The target is the DUF2218 domain-containing protein from Sedimenticola thiotaurini.

Target sequence: MMTVTHIATGTGDIYLKKLCHYFARQVPATYSGTKARIEFPFAPCYIDIDQRQMKISIETDNQDALTEAENRLTEQLARLTQQDASTIRWVRSEPL

Starting binder sequence: NSSSSSSSSSSLSKLAKKVLKLVKLAKKSGLKGEDFVADALKHVRKGVRAYKKGKISKKEAEQHLKNAALLFLDDNGDDLDTTIEALENN

Here is the predicted structure of the unmutated complex.
Amino acid sequence: MMTVTHIATGTGDIYLKKLCHYFARQVPATYSGTKARIEFPFAPCYIDIDQRQMKISIETDNQDALTEAENRLTEQLARLTQQDASTIRWVRSEPL
Amino acid sequence: NSSSSSSSSSSLSKLAKKVLKLVKLAKKSGLKGEDFVADALKHVRKGVRAYKKGKISKKEAEQHLKNAALLFLDDNGDDLDTTIEALENN
Repeated sequence: MMTVTHIATGTGDIYLKKLCHYFARQVPATYSGTKARIEFPFAPCYIDIDQRQMKISIETDNQDALTEAENRLTEQLARLTQQDASTIRWVRSEPL
Repeated sequence: NSSSSSSSSSSLSKLAKKVLKLVKLAKKSGLKGEDFVADALKHVRKGVRAYKKGKISKKEAEQHLKNAALLFLDDNGDDLDTTIEALENN
């Protein structure tokens, strides 16, 4: 199961750093340029940014852990972007 | 003595000055690395220049400045003014 969200922002580089540093207190997290990797125990989380958006993706067979990760990331994204959590949409798909 | 911190002029110009002050103070105290400082300055310049050229709205420019400041604010959501005053008094 894969989940992806896209956040329309011109400041994704800032959010990438804040997310990485926030989660680095609990799990290994690294970033380089426009990419980041947060190593959740159940699966890696990938962040990719460009000038107009930030993409966050997670792939795991553990659907309960996937839901928990979506909720935690949504909470932090809403806090960082100053938006309601309902504006952050995750699209789930099967990796084929 | 103009030590009172009342906002009586353009909010964008005042916000930009506050964010630049925060970045300078944080760099001086060594709390954040060069990449945080560089990114913050980049977004302050980008937001102000784009607004002056009429490419973005005042609200969009203010958001750029607020986002630049996020790199230096506490995760608990402390505001910009409180953080600046704390750093100045150290």

Every structure and binding outcome described here is a computed prediction, not a measurement.

## Step 1: positions 67, 73 and 75

Q: The starting binder has no reliably modelled placement on the target, so no contacts can be assigned. What comes of combining p.Asn67Trp in helix 3 with the loop mutations p.Leu73Asp and p.Asp75Ile?

A: The variant ranks lower and is dropped. Its placement is also uncertain, so contacts cannot explain the result.

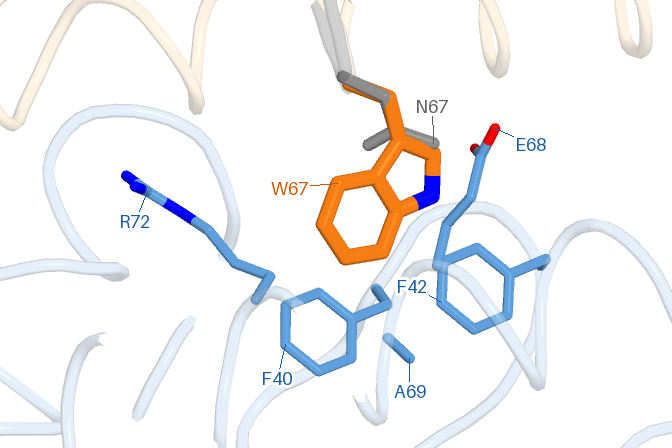
Close-up of p.Asn67Trp near target Phe40, Phe42, Glu68, Ala69 and Arg72, with the old binder overlaid on the new pose (old side chain gray, new orange, target residues blue). Here and below, any dashes link polar atoms that lie close in one sampled model; the discussion ignores those that don't recur across predictions.

## Step 2: position 77

Q: Binder Gly77 lies in a loop, with no assignable partner. How does p.Gly77Phe fare?

A: It brings a predicted loss, and the starting design remains the current lead. Phenylalanine may restrict the loop, but there is no dependable pose to test that against.

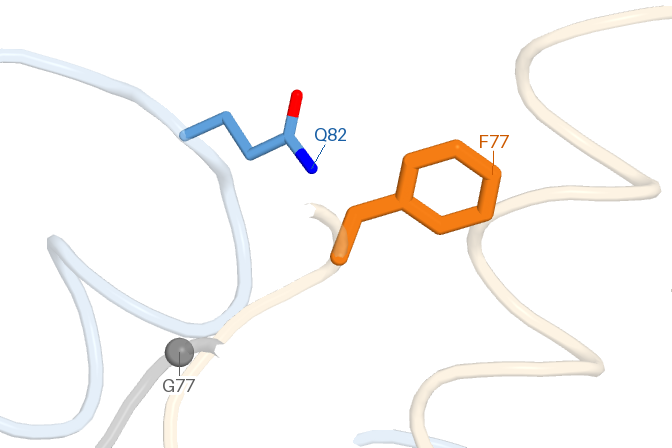
Close-up of p.Gly77Phe near target Gln82, with the old binder overlaid on the new pose.

## Step 3: position 63

Q: Binder Gln63, in helix 3, likewise has no known contacts. What does p.Gln63Glu do?

A: The ranking holds level, and the mutation is not kept. Adding a negative charge here leaves the binder's placement unresolved.

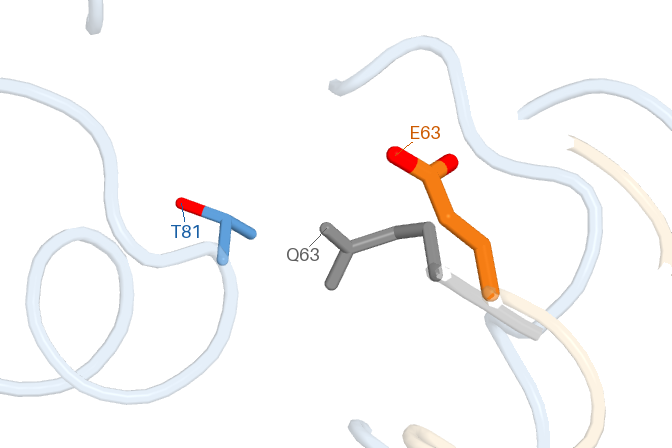
Close-up of p.Gln63Glu near target Thr81.

## Step 4: position 36

Q: Binder Phe36 sits in helix 2, also without defined contacts. What follows from p.Phe36Trp?

A: The modelled interface improves, and this variant becomes the current lead. The binder now has a defined pose, with Trp36 resting against target Lys17 and His21 and hydrogen bonding to Tyr31. Tryptophan offers a broader ring system and an NH donor that phenylalanine lacks, which probably help anchor the helix.

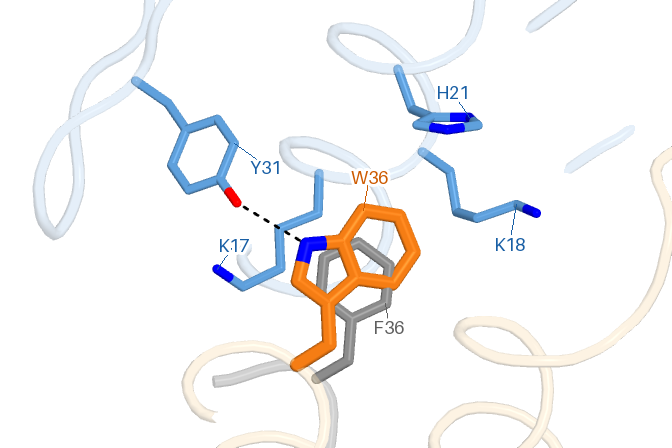
Close-up of p.Phe36Trp with target Lys17, Lys18, His21 and Tyr31.

## Step 5: positions 35, 67 and 70

Q: Binder Asp35 in helix 2 forms a salt bridge with target Lys17. In helix 3, Asn67 touches and hydrogen bonds to target Thr11, and Leu70 makes a backbone hydrogen bond to target Lys18. How do p.Asp35Tyr, p.Asn67Val and p.Leu70Trp fare together?

A: The predicted loss is large, and all are discarded. The pose becomes uncertain again. Lost charge pairing or added bulk could be responsible, but their effects cannot be separated.

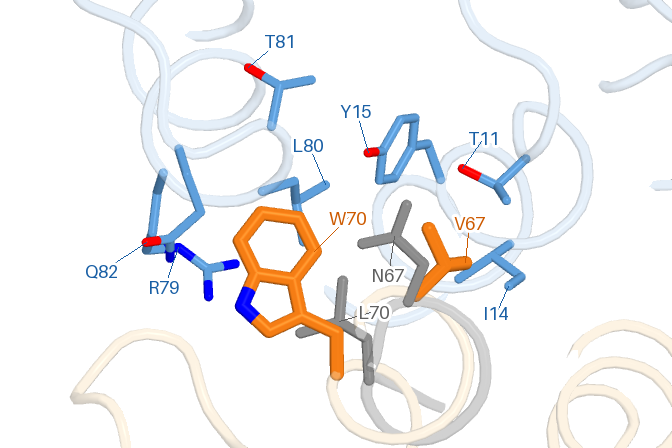
Close-up of p.Leu70Trp and p.Asn67Val, overlaid on the earlier design's pose, with target Thr11, Ile14, Tyr15, Arg79, Leu80, Thr81 and Gln82.

## Step 6: positions 20, 35 and 36

Q: Binder Leu20 in helix 1 has no lasting target contact, Asp35 pairs with target Lys17, and Trp36 meets target Lys17, His21 and Tyr31. What results from p.Leu20Lys, p.Asp35Glu and p.Trp36Leu?

A: This combination ranks far lower and is set aside. No reliable placement survives. Removing the tryptophan is a plausible cause, given step 4, though either accompanying mutation may contribute.

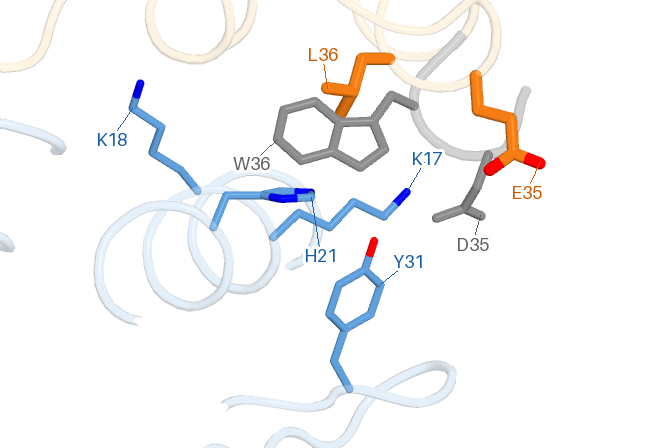
Close-up of p.Trp36Leu and p.Asp35Glu with target Lys17, Lys18, His21 and Tyr31.

## Step 7: position 75

Q: Binder loop residue Asp75 forms salt bridges with target Lys18 and Arg79, and also lies against Arg79 and hydrogen bonds to it through the backbone. What is the effect of p.Asp75Ser?

A: The modelled interface deteriorates sharply, so Asp75 stays. The variant has no settled pose. Serine is polar but uncharged, suggesting that this basic patch needs a negative partner.

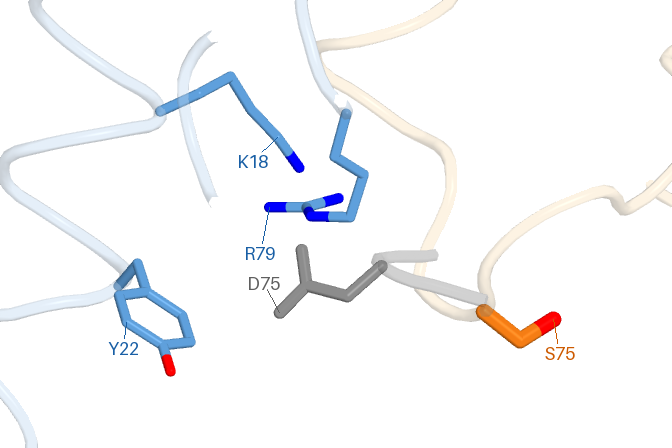
Close-up of p.Asp75Ser, overlaid on the earlier design's pose, with target Lys18, Tyr22 and Arg79.

## Step 8: position 67

Q: Binder Asn67 leans on target Thr11 and hydrogen bonds to it. How does p.Asn67Ala compare?

A: It gives a large predicted gain and becomes the current lead. Ala67 gives up the hydrogen bond but nestles against both Thr11 and Ile14 of the target. A small, nonpolar, helix-favoring residue probably lets helix 3 fit more snugly.

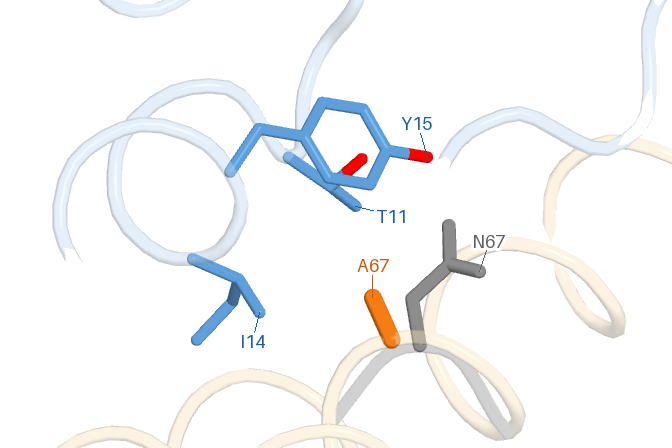
Close-up of p.Asn67Ala with target Thr11, Ile14 and Tyr15.

## Step 9: position 67

Q: With binder Ala67 against target Thr11 and Ile14, what happens on making p.Ala67Gln?

A: The design ranks far lower, and alanine is retained. The binder can no longer be placed with confidence. Glutamine also suits helices, so its longer, polar side chain is the likelier problem in what seems a tight space.

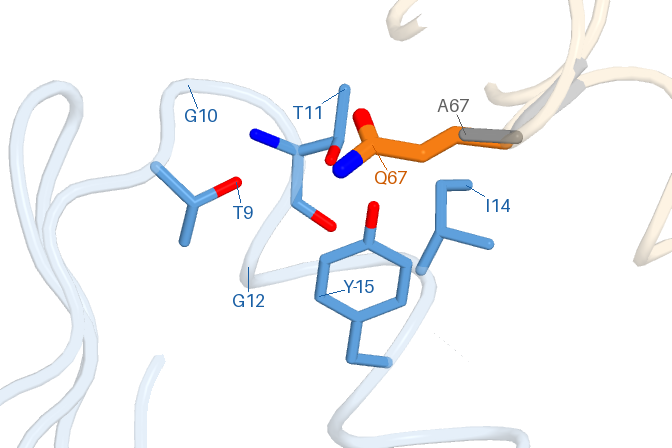
Close-up of p.Ala67Gln, overlaid on the earlier design's pose, with target Thr9, Gly10, Thr11, Gly12, Ile14 and Tyr15.

## Step 10: position 43

Q: Binder His43 in helix 2 contacts target Thr11, Asp13 and Ile14, hydrogen bonding to Asp13. Where does p.His43Met leave the design?

A: A large predicted loss rules it out. Met43 still touches Thr11 and Ile14 but no longer Asp13, and binder Lys42 loses its salt bridge to that same aspartate. A flexible, nonpolar chain apparently cannot reproduce histidine's combination of shape and polarity.

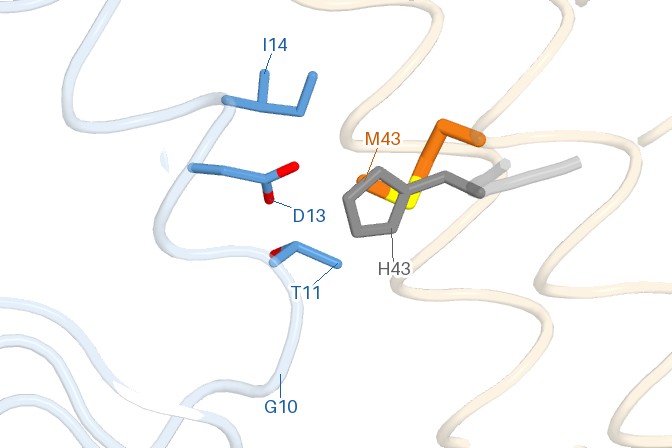
Close-up of p.His43Met with target Gly10, Thr11, Asp13 and Ile14.

## Step 11: position 39

Q: Binder Asp39 in helix 2 forms a salt bridge with target Lys17 while sitting near the like charge of target Asp13. What does p.Asp39Ser change?

A: The ranking is essentially unchanged, and Asp39 stays. Ser39 hydrogen bonds to Lys17. Elsewhere, binder Asp35 gains a hydrogen bond to target Tyr31, while binder Trp36 and Leu71 reach target Lys18. These contacts and the relief of repulsion may offset the missing salt bridge.

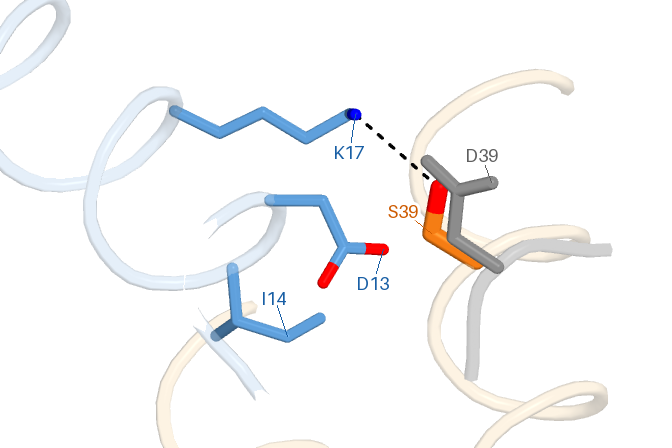
Close-up of p.Asp39Ser with target Asp13, Ile14 and Lys17.

## Step 12: position 73

Q: Binder loop residue Leu73 hydrogen bonds to target Lys18 through the backbone. How does p.Leu73Ile fare?

A: It ranks about level and is not adopted. Ile73 keeps the bond, as expected for a contact that does not use the side chain. Binder Asp75 loses a salt bridge with target Arg25, at little apparent cost.

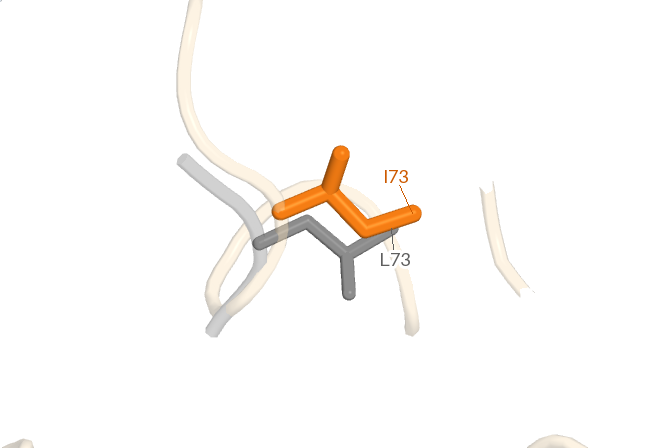
Close-up of p.Leu73Ile, with no target residue near enough to draw.

## Step 13: position 43

Q: Binder His43 lies against target Thr11, Asp13 and Ile14 and hydrogen bonds to Asp13. What comes of p.His43Tyr?

A: The modelled interface deteriorates markedly, so histidine remains. Tyr43 preserves all those contacts, but binder Trp36 loses touch with target Lys17. The larger ring may shift helix 2. Together with the methionine result, this suggests that histidine's particular fit matters and that the hydrogen bond alone is insufficient.

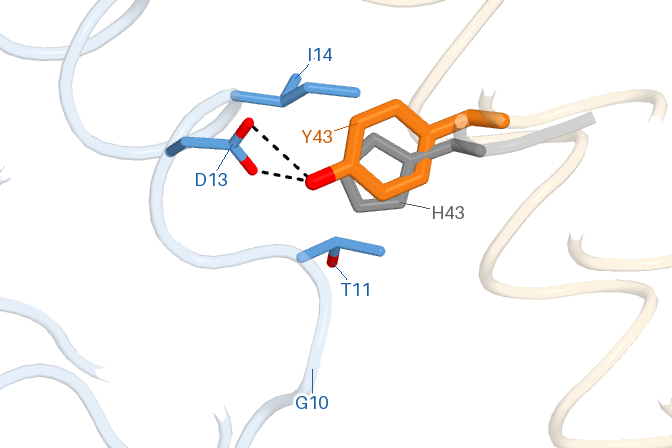
Close-up of p.His43Tyr with target Gly10, Thr11, Asp13 and Ile14.

## Step 14: position 70

Q: Binder Leu70 now rests on target Tyr15 and Leu80, with a backbone hydrogen bond to Lys18. What does p.Leu70Trp do by itself?

A: It ranks far below the current lead and is dropped. Trp70 keeps those contacts and adds target Gln82, but binder Asp75 loses its salt bridge with target Arg79. The extra bulk may disturb the nearby loop, whose charge seemed important in step 7.

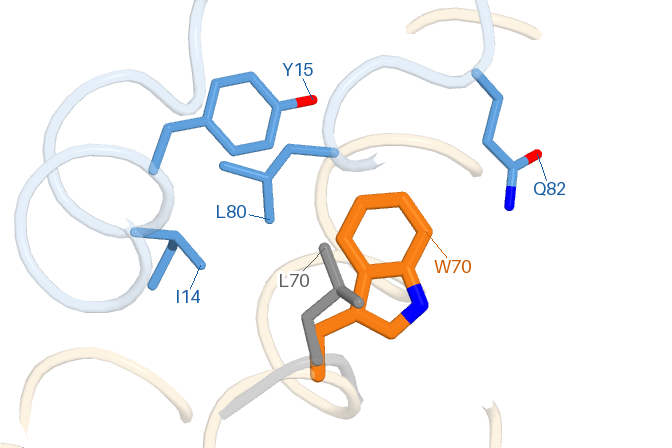
Close-up of p.Leu70Trp with target Ile14, Tyr15, Leu80 and Gln82.

## Step 15: position 42

Q: Binder Lys42 in helix 2 forms a salt bridge with target Asp13. What is the outcome of p.Lys42Gln?

A: There is no appreciable predicted change, and Lys42 stays. Gln42 makes no persistent target contact, so the bridge appears dispensable. Its loss is therefore unlikely to explain step 10 alone.

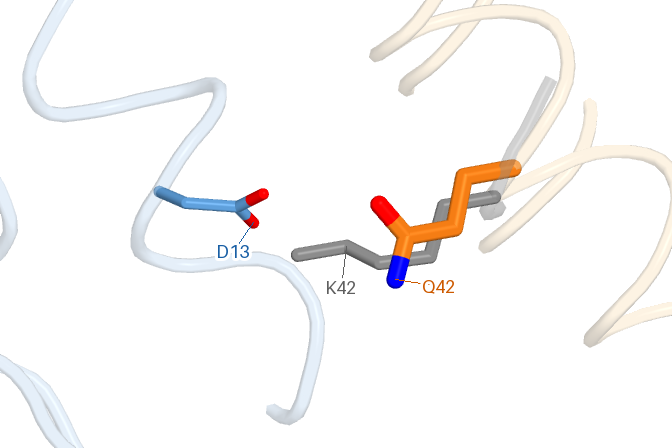
Close-up of p.Lys42Gln with target Asp13.

## Step 16: positions 3, 38 and 63

Q: Binder Ser3 in a loop and Ala38 in helix 2 have no regular target partners, while Gln63 only grazes target Thr11, Tyr15 and Thr81. How do p.Ser3Asn, p.Ala38Glu and p.Gln63Glu perform together?

A: The variant ranks higher and becomes the current lead, carrying all three mutations. Asn3 and Glu38 make no lasting contact, whereas Glu63 hydrogen bonds to target Thr9, Thr11 and Tyr15. A carboxylate suits these hydroxyl-bearing residues, making it a plausible contributor, but the credit cannot be assigned to one mutation. Alone, p.Gln63Glu made no difference in step 3, when the binder lacked a defined pose.

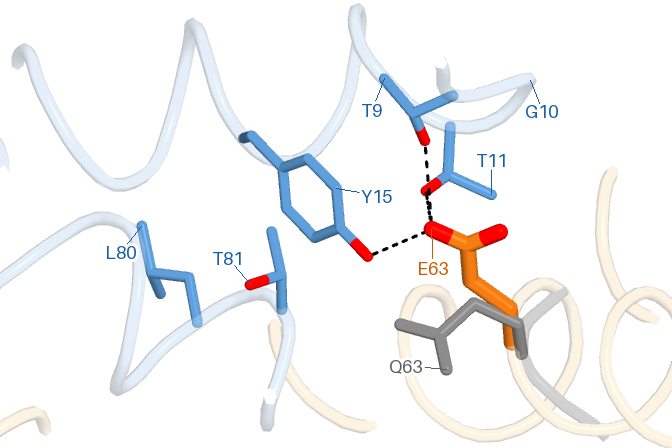
Close-up of p.Gln63Glu with target Thr9, Gly10, Thr11, Tyr15, Leu80 and Thr81.

## Step 17: position 29

Q: Binder Ser29 in helix 1 has no consistent contact with the target. What does p.Ser29Lys bring?

A: The ranking stays about the same, and the mutation is left out. Lys29 finds no partner on the target either, which probably explains the indifference.

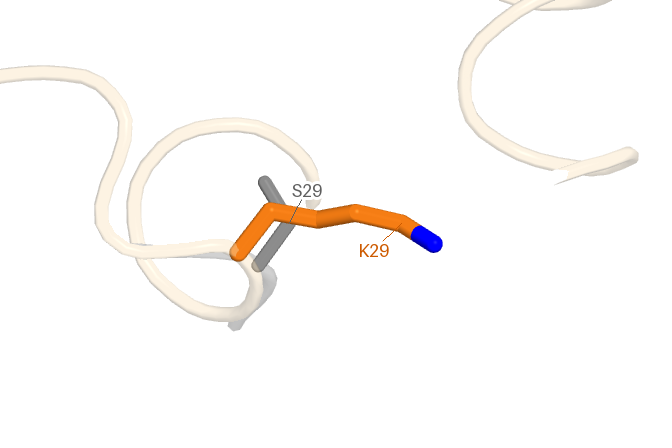
Close-up of p.Ser29Lys, with no target residue near enough to draw.

## What the predictions favor

The best design is that of step 16, carrying p.Ser3Asn, p.Phe36Trp, p.Ala38Glu, p.Gln63Glu and p.Asn67Ala. It ranks far above the start, with a confidently modelled interface.

Final binder sequence: NSNSSSSSSSSLSKLAKKVLKLVKLAKKSGLKGEDWVEDALKHVRKGVRAYKKGKISKKEAEEHLKAAALLFLDDNGDDLDTTIEALENN

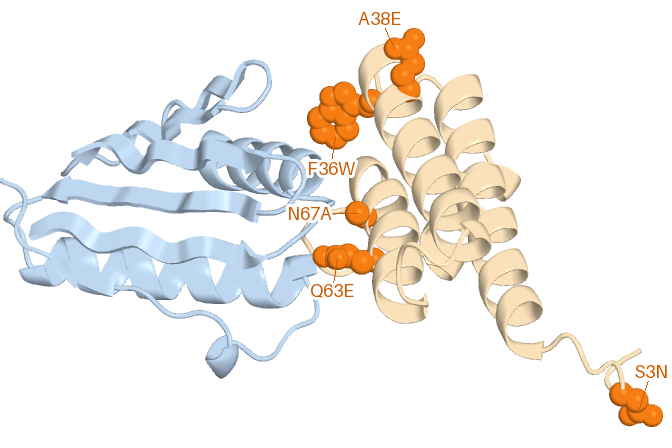
The whole final complex, with the target pale blue, the binder pale orange and side chains that differ from the start as orange spheres.

On binder helix 2, the predictions favor tryptophan at 36 against target Lys17 and His21, and histidine at 43 against target Thr11, Asp13 and Ile14. On helix 3, they favor a small alanine at 67 beside target Thr11 and Ile14, leucine at 70 against target Tyr15 and Leu80, and, less certainly, glutamate at 63 facing target Thr9, Thr11 and Tyr15. In the following loop, aspartate at 75 answers the positive charges of target Lys18 and Arg79. Binder positions 39, 42 and 73 tolerate serine, glutamine and isoleucine, respectively.

The changes to avoid, by these predictions, are a longer polar side chain at 67, tryptophan at 70, methionine or tyrosine at 43, and removal of the negative charge at 75.